# Reading a Binder Interface: An ArsR-Type Domain and a Small Helical Protein

The target is an HTH arsR-type domain-containing protein. Proteins of the ArsR family are best known as DNA-binding transcription regulators, many of which respond to metals.

Target sequence: MNAMDVALICKALGDANRLEIVQMLSDGEKCGCKLLERFEITQPTLSHHMKILVGCGLVNDRKEGKWHHYSLNCETLMNYKHFIESLTCLGCGDGDCCK

The binder is a 79-residue minibinder that meets the target through its helices 2 and 3.

Starting binder sequence: SSAEIRRLRRRFYAAAERFQRARDRYRRGEGGSRDEVKRNFMELISALDNLLDAIEAAGGEFEPIAEEALDRFDALMNQ

This is the structural model for those sequences.
């Protein structure tokens, strides 16, 4: 996962609604109807959020007839977290980078 | 304000066009890169979010503009 991939995920997560959607999906796959119940937003508004999350690779969309079931892409999430965890401060010993 | 929403609407449609052109060039093998397509997609996301946030703050008077923008975005994503 390179820096451009990570930047796209950061852009996708740079919205409060999309962050909450990702949090809701943390405990399992959910249908779009369940997500709509939580947010006082329209179907088209939810749809655009989901298309962004799917487009950046963070969410999987499983179609079952006319229904959409969304789940987190664990590999993408893991790789994103590893990239973020690899960021460090050179010379961040006792207080140097914190001053 | 009405002027701010008009500016953001113009920016959204410009970003939509840039994304579509970048994706089309890449798909046709006419140059460009996957990174260029991703950069334009990020700009499109930002432009759409900014427009929709401004419309929400204005209290709904501009809802038809939001609907038109969402329709354009959905059409792009289904291509």

The site on the target is mostly helical and chemically mixed. Met4, Ala7, Leu8, Pro44 and Ile52 offer nonpolar surface. Lys11, Arg18 and Lys51 bring positive charge, while Asp5 and Asp15 bring negative charge. His48 sits among the helical residues, and Asn2 and Asp15 lie in loops.

All structures and outcomes below are computed, and nothing has been measured. Each mutant is compared with the current lead, the best design so far.

## 1. Mutant D35W

Binder residue Asp35 sits near the start of helix 2. What happens when this small, negatively charged residue becomes a large aromatic one?

Prediction: The swap is computed to be unfavorable, so the starting design remains the current lead. Asp35 rests against the target's Met4, and Trp35 does the same. Nearby, the binder's Met42 picks up Met4, but Lys38 gives up the target's Leu8. A possible reason is that the added bulk brings residue 35 no new partner, while the acid's charge is lost.

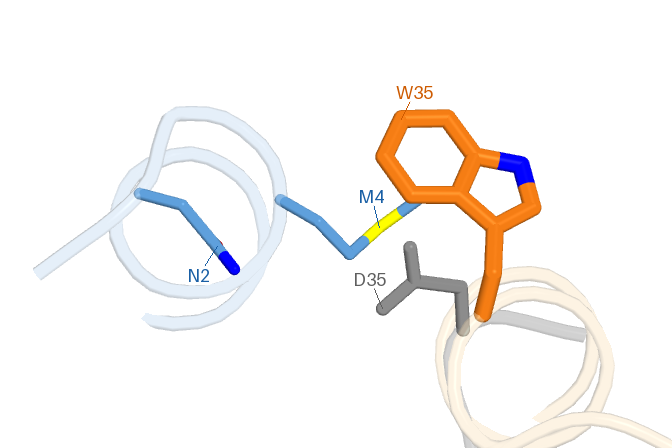
Close-up of D35W, with the old side chain in gray, the new one in orange and the target's Asn2 and Met4 in blue. Only one of the repeated predictions is pictured each time, with dashes for its possible hydrogen bonds; the description keeps to bonds found in a majority of the models.

## 2. Mutant I45M

Ile45 lies in the middle of helix 2. Can a longer, more flexible nonpolar side chain do its job?

Prediction: This mutant is disfavored by the calculation, and the current lead is unchanged. Ile45 touches the target's Lys11 and Ile52. Met45 keeps both and adds Leu8, so the contacts alone would suggest the opposite result. Perhaps the flexible methionine fills this spot less neatly than the compact, branched isoleucine.

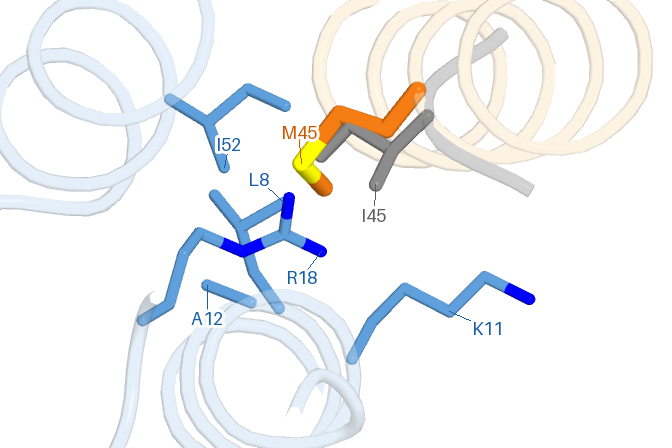
Close-up of I45M with the target's Leu8, Lys11, Ala12, Arg18 and Ile52.

## 3. Mutant R39S

Arg39, also on helix 2, has a long, positively charged side chain. What if it is cut down to a short, neutral serine?

Prediction: The swap is predicted to impair binding, and Arg39 stays in the current lead. The arginine lies along the target's Met4, whereas Ser39 makes only marginal contact with it. Lost reach is the likely reason, since serine is much smaller.

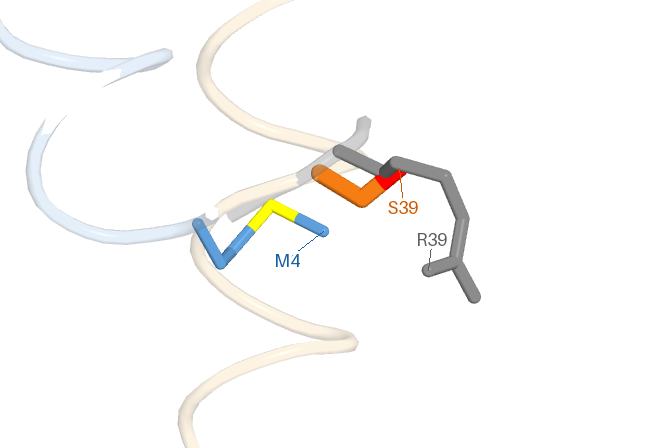
Close-up of R39S with the target's Met4.

## 4. Mutant F41H

Phe41 is a nonpolar aromatic residue on helix 2. Will a smaller, more polar ring serve as well?

Prediction: No, the mutant is computed to be unfavorable and is not carried forward. Phe41 covers the target's Leu8 and Gly55, while His41 keeps Leu8 and loses Gly55. Neighbors shift too: the binder's Lys38 trades Leu8 for contact with Asp5, and Phe73 trades His48 for Lys51. Histidine's polarity probably makes it a poorer match for nonpolar Leu8.

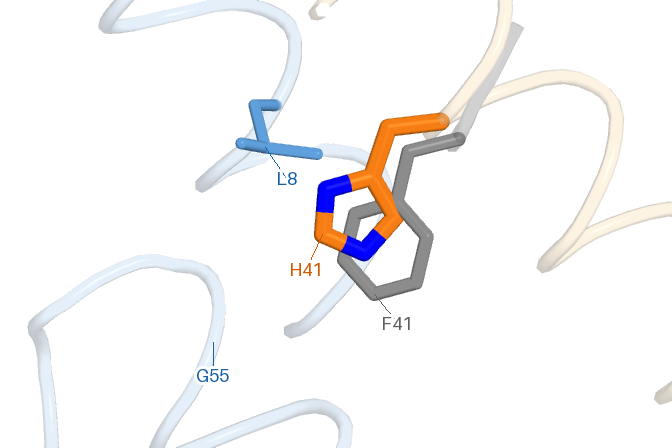
Close-up of F41H with the target's Leu8 and Gly55.

## 5. Mutant D74Y

Asp74 is on helix 3, the binder's other contact helix. What follows when the acid is replaced by a large aromatic residue with a hydroxyl group?

Prediction: The calculation strongly disfavors this swap, and the current lead keeps Asp74. The aspartate touches the target's Lys51 and forms a salt bridge with it. Tyr74 loses that charge pairing, yet its side chain hydrogen-bonds to the backbone of Pro44 and His48, and it contacts Pro44, Ser47, His48 and Lys51. These contacts do not explain a large loss. The ring may simply be too bulky for the position.

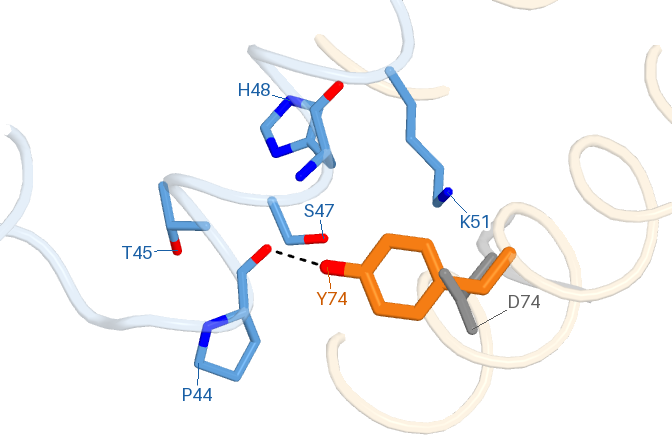
Close-up of D74Y with the target's Pro44, Thr45, Ser47, His48 and Lys51.

## 6. Mutant D49N

Asp49 faces the target from helix 2. Asparagine has nearly the same size but no charge. Does the charge matter?

Prediction: Here the swap is predicted to impair binding by a large margin, so Asp49 is retained in the current lead. The aspartate makes a salt bridge with the target's Arg18, although it also sits close to the like-charged Asp15. Asn49 loses the salt bridge and only grazes His48. Elsewhere, the binder's Asp35 gains a hydrogen bond to Asn2, which does not rescue the mutant. The lost charge pairing may contribute, but this one comparison cannot show how much.

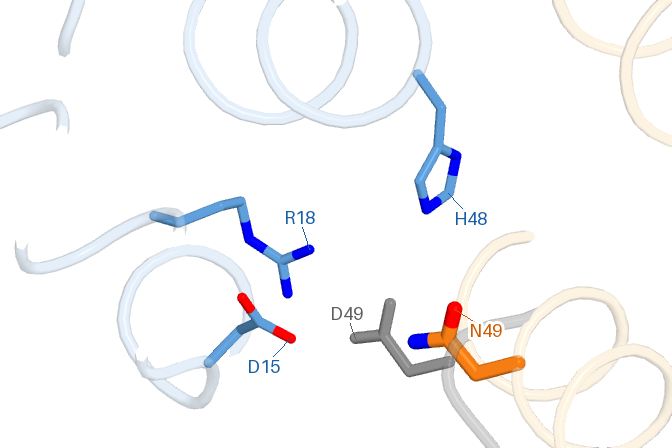
Close-up of D49N with the target's Asp15, Arg18 and His48.

## 7. Mutant D35Y

Back at position 35, near the start of helix 2, does tyrosine, an aromatic residue with a polar hydroxyl group, suit the spot?

Prediction: This mutant is computed to be unfavorable, and the current lead still carries Asp35. Tyr35 touches the target's Met4, just as the aspartate does, and the binder's Met42 again gains Met4. As with tryptophan, the bigger side chain finds no new partner of its own. The common thread may be the loss of a small, charged residue.

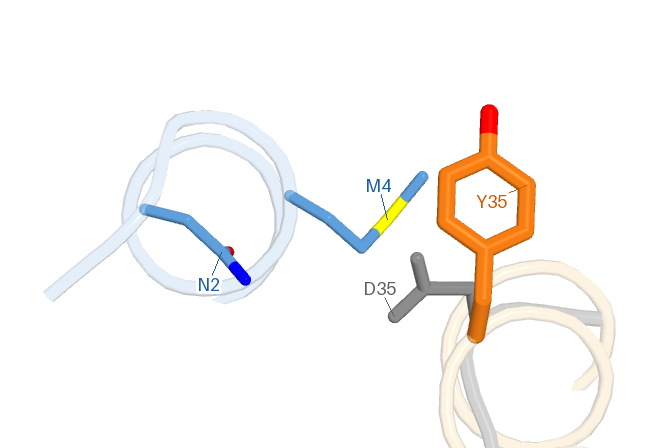
Close-up of D35Y with the target's Asn2 and Met4.

## 8. Mutant M42I

Met42 is a flexible nonpolar residue on helix 2. What does a stiffer, branched side chain do in its place?

Prediction: The swap is favored by the calculation, and the mutant becomes the current lead, now with Ile42. Met42 contacts the target's Ala7, Leu8 and Lys11, and Ile42 contacts the same three. Elsewhere, the binder's Asp35 gains a hydrogen bond to Asn2. Because the direct contacts match, they do not account for the gain; a better fit from the more rigid isoleucine is only a possibility.

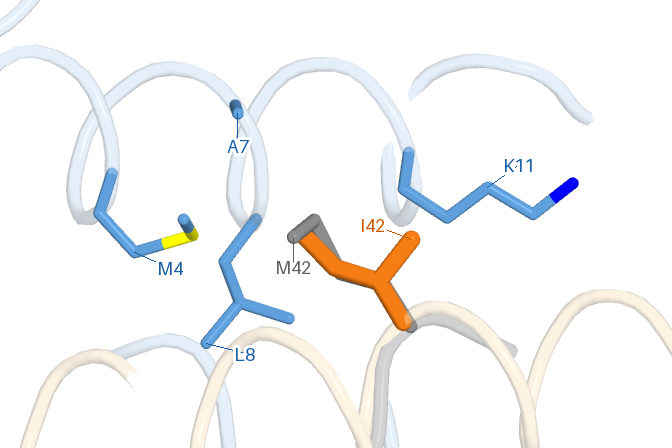
Close-up of M42I with the target's Met4, Ala7, Leu8 and Lys11.

## 9. Mutant D74Y, on the lead with Ile42

The tyrosine swap on helix 3 returns, this time in a binder that carries Ile42. Does the new background change the answer?

Prediction: It does not. The mutant is again strongly disfavored by the calculation, and Asp74 stays in the current lead. The salt bridge to the target's Lys51 is lost, while the Tyr74 side chain hydrogen-bonds to the backbone of Pro44 and His48 and touches Ser47, His48 and Lys51. The binder's Lys38 also gains Asp5, and Phe73 gains Lys51. Generous contacts and a poor outcome are compatible with a ring too large for this place.

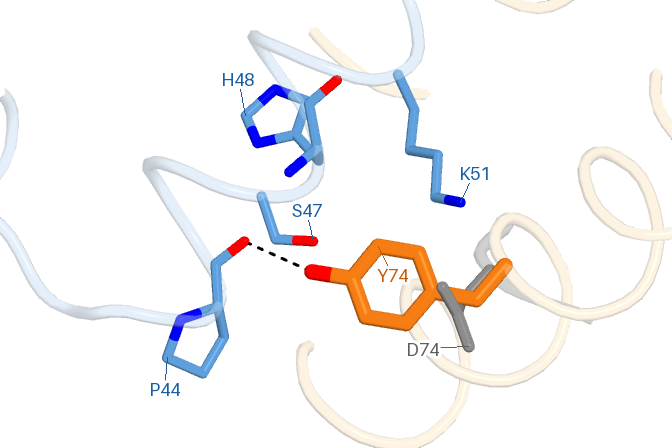
Close-up of D74Y on the lead with Ile42, with the target's Pro44, Ser47, His48 and Lys51.

## 10. Mutant D74N

What if position 74 keeps its size but loses its charge, with asparagine replacing aspartate?

Prediction: This swap is predicted to improve binding, so the current lead now holds Ile42 and Asn74. The salt bridge with the target's Lys51 disappears, though contact with that residue remains. The Asn74 side chain hydrogen-bonds to the backbone of Pro44 and His48 and also touches Ser47 and His48. Around it, the binder's Leu70 gains Thr45, Asn78 gains a hydrogen bond to Lys51, and Leu52 loses its firm contact with His48. Tyr74 made the same backbone hydrogen bonds, so these alone cannot explain the gain; asparagine's smaller size may set it apart.

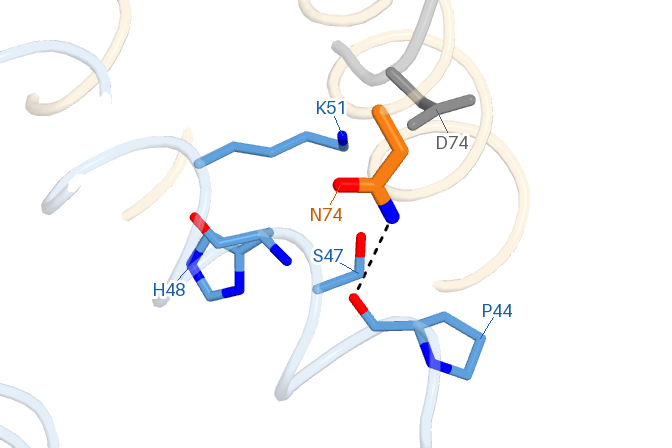
Close-up of D74N with the target's Pro44, Ser47, His48 and Lys51.

## 11. Mutant L52V

Leu52 is a nonpolar residue further along helix 2. Does trimming it to valine matter?

Prediction: The mutant is computed to be unfavorable, and Leu52 stays. In the current lead, this leucine has only a light touch on the target's His48, and Val52 has no lasting target contact at all. The binder's Asn74 gains a hydrogen bond to Ser47, without an overall benefit. Valine's smaller size plausibly explains the lost touch, but so slight a contact may not explain the whole result.

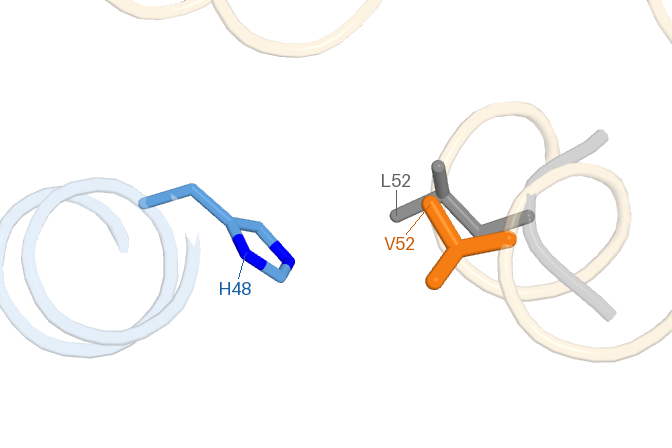
Close-up of L52V with the target's His48.

## 12. Mutant N78D

Asn78 lies near the end of helix 3. What does adding a negative charge here do?

Prediction: The swap is favored by the calculation, and the current lead now carries Ile42, Asn74 and Asp78. Asn78 hydrogen-bonds to the target's Lys51, and Asp78 replaces that bond with a salt bridge to the same residue. Attraction between opposite charges is the likely source of the gain.

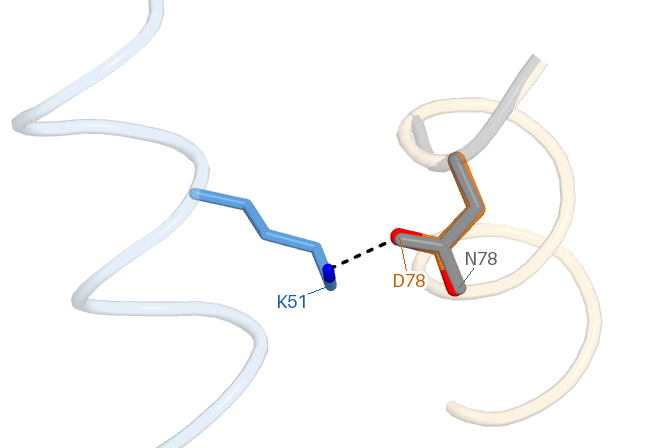
Close-up of N78D with the target's Lys51.

## 13. Mutant I45R

Position 45, in the middle of helix 2, is tested again. Can a long, positively charged side chain replace isoleucine?

Prediction: The calculation strongly disfavors it, and the current lead keeps Ile45. The isoleucine contacts the target's Lys11 and Ile52. For the arginine mutant, the model does not settle on a trustworthy placement, so its contacts cannot be read. A plausible problem is charge: arginine would bring a positive group to a spot beside Lys11, which is also positive.

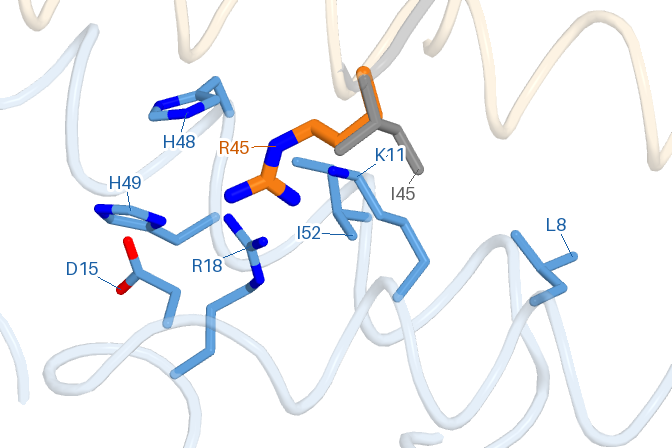
Close-up of I45R, with the variant laid onto the earlier design's pose, and the target's Leu8, Lys11, Asp15, Arg18, His48, His49 and Ile52.

## 14. Mutant N74L

At position 74 on helix 3, what happens if the polar asparagine gives way to a nonpolar leucine of moderate size?

Prediction: The swap is computed to be neutral, so the current lead stays as it is, with Asn74. The hydrogen bonds to the backbone of the target's Pro44 and His48 go, as does contact with Lys51. Leu74 touches Pro44, Ser47 and His48, and the binder's Leu70 loses Thr45. Nonpolar contact may be making up for the missing hydrogen bonds.

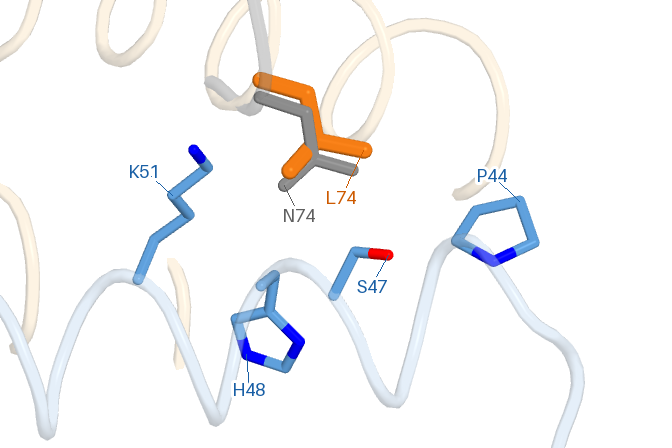
Close-up of N74L with the target's Pro44, Ser47, His48 and Lys51.

## 15. Mutant D49N, on the lead with Ile42, Asn74 and Asp78

The charge-removing swap at position 49 of helix 2 is repeated in the newer background. Is the answer the same as before?

Prediction: It is not. This time the mutant is predicted to be about level with the current lead, which keeps Asp49. The aspartate's salt bridge with the target's Arg18 is lost again, along with its closeness to Asp15, and Asn49 makes only slight contact with Arg18. The contacts do not show why the same swap costs so much in one background and so little in the other.

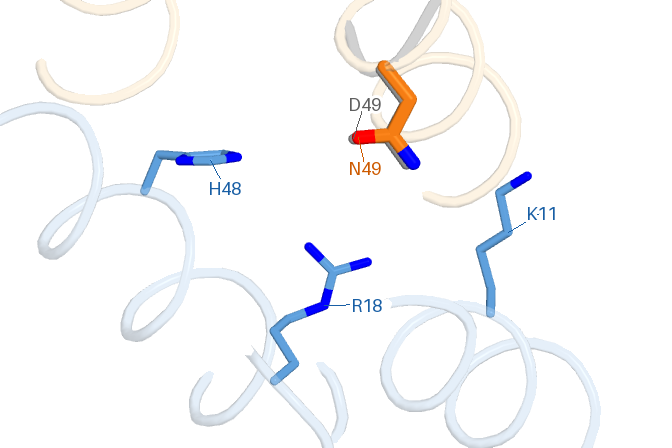
Close-up of D49N on the later lead, with the target's Lys11, Arg18 and His48.

## 16. Mutant R34P

Arg34 sits at the beginning of helix 2. What does the rigid residue proline do there?

Prediction: The swap is computed to make little difference, and the current lead is retained. Neither Arg34 nor Pro34 has a lasting contact with the target, which fits the neutral result.

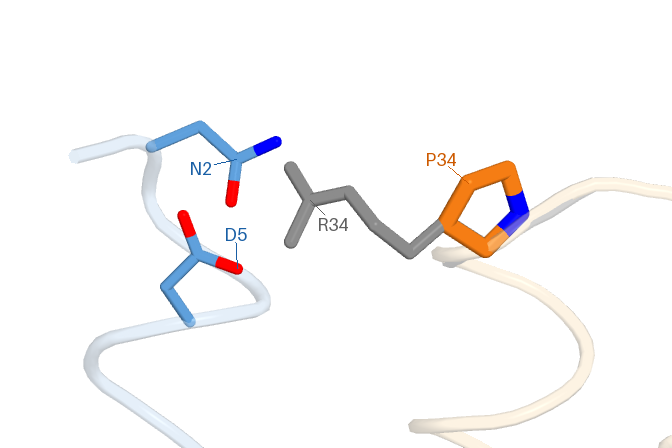
Close-up of R34P with the target's Asn2 and Asp5.

## The design that results

The overall best is the lead carrying M42I, D74N and N78D. It is computed to be far more favorable than the starting design, and its interface is modelled with confidence.

Final binder sequence: SSAEIRRLRRRFYAAAERFQRARDRYRRGEGGSRDEVKRNFIELISALDNLLDAIEAAGGEFEPIAEEALDRFNALMDQ

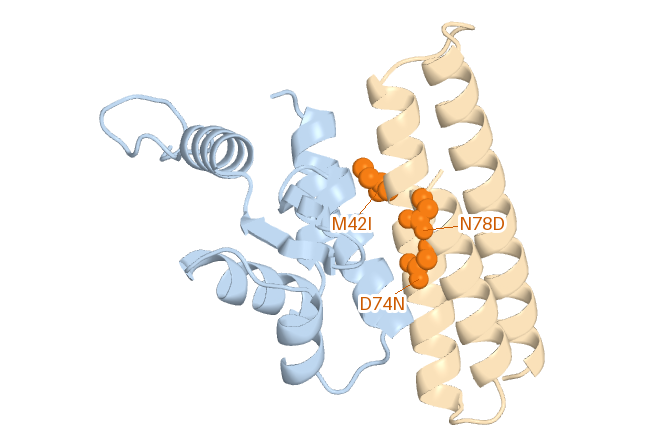
The whole final complex, with the target in pale blue, the binder in pale orange and the side chains that differ from the start as orange spheres.

## What this target wants from a binder

The predictions favor a compact nonpolar stripe on helix 2 of the binder. Position 42 does better with isoleucine than methionine against the target's Ala7, Leu8 and Lys11. Position 45 also prefers isoleucine: methionine is worse and arginine much worse. Phenylalanine at 41 is preferred to histidine over Leu8 and Gly55, and leucine at 52 to valine, though its contact is light.

Around that stripe, the predictions favor keeping Arg39 for its reach along Met4, and a small acid at 35 rather than a large aromatic residue. Asp49, which pairs with Arg18, is the cautious choice, since losing it is costly in one background and neutral in another.

On helix 3, position 74 wants a side chain of moderate size. Asparagine beats aspartate, leucine matches asparagine, and tyrosine fares badly in both backgrounds where it is tried. Position 78 favors an acid facing Lys51. Lys38, Leu48, Leu70, Phe73 and Met77 also touch the target, but no swap tests them, so their importance remains open.

The things to avoid are bulky rings at 35 and 74, positive charge at 45, and shortened side chains at 39 and 52. A longer contact list is also a poor guide by itself, as Met45 and Tyr74 both show.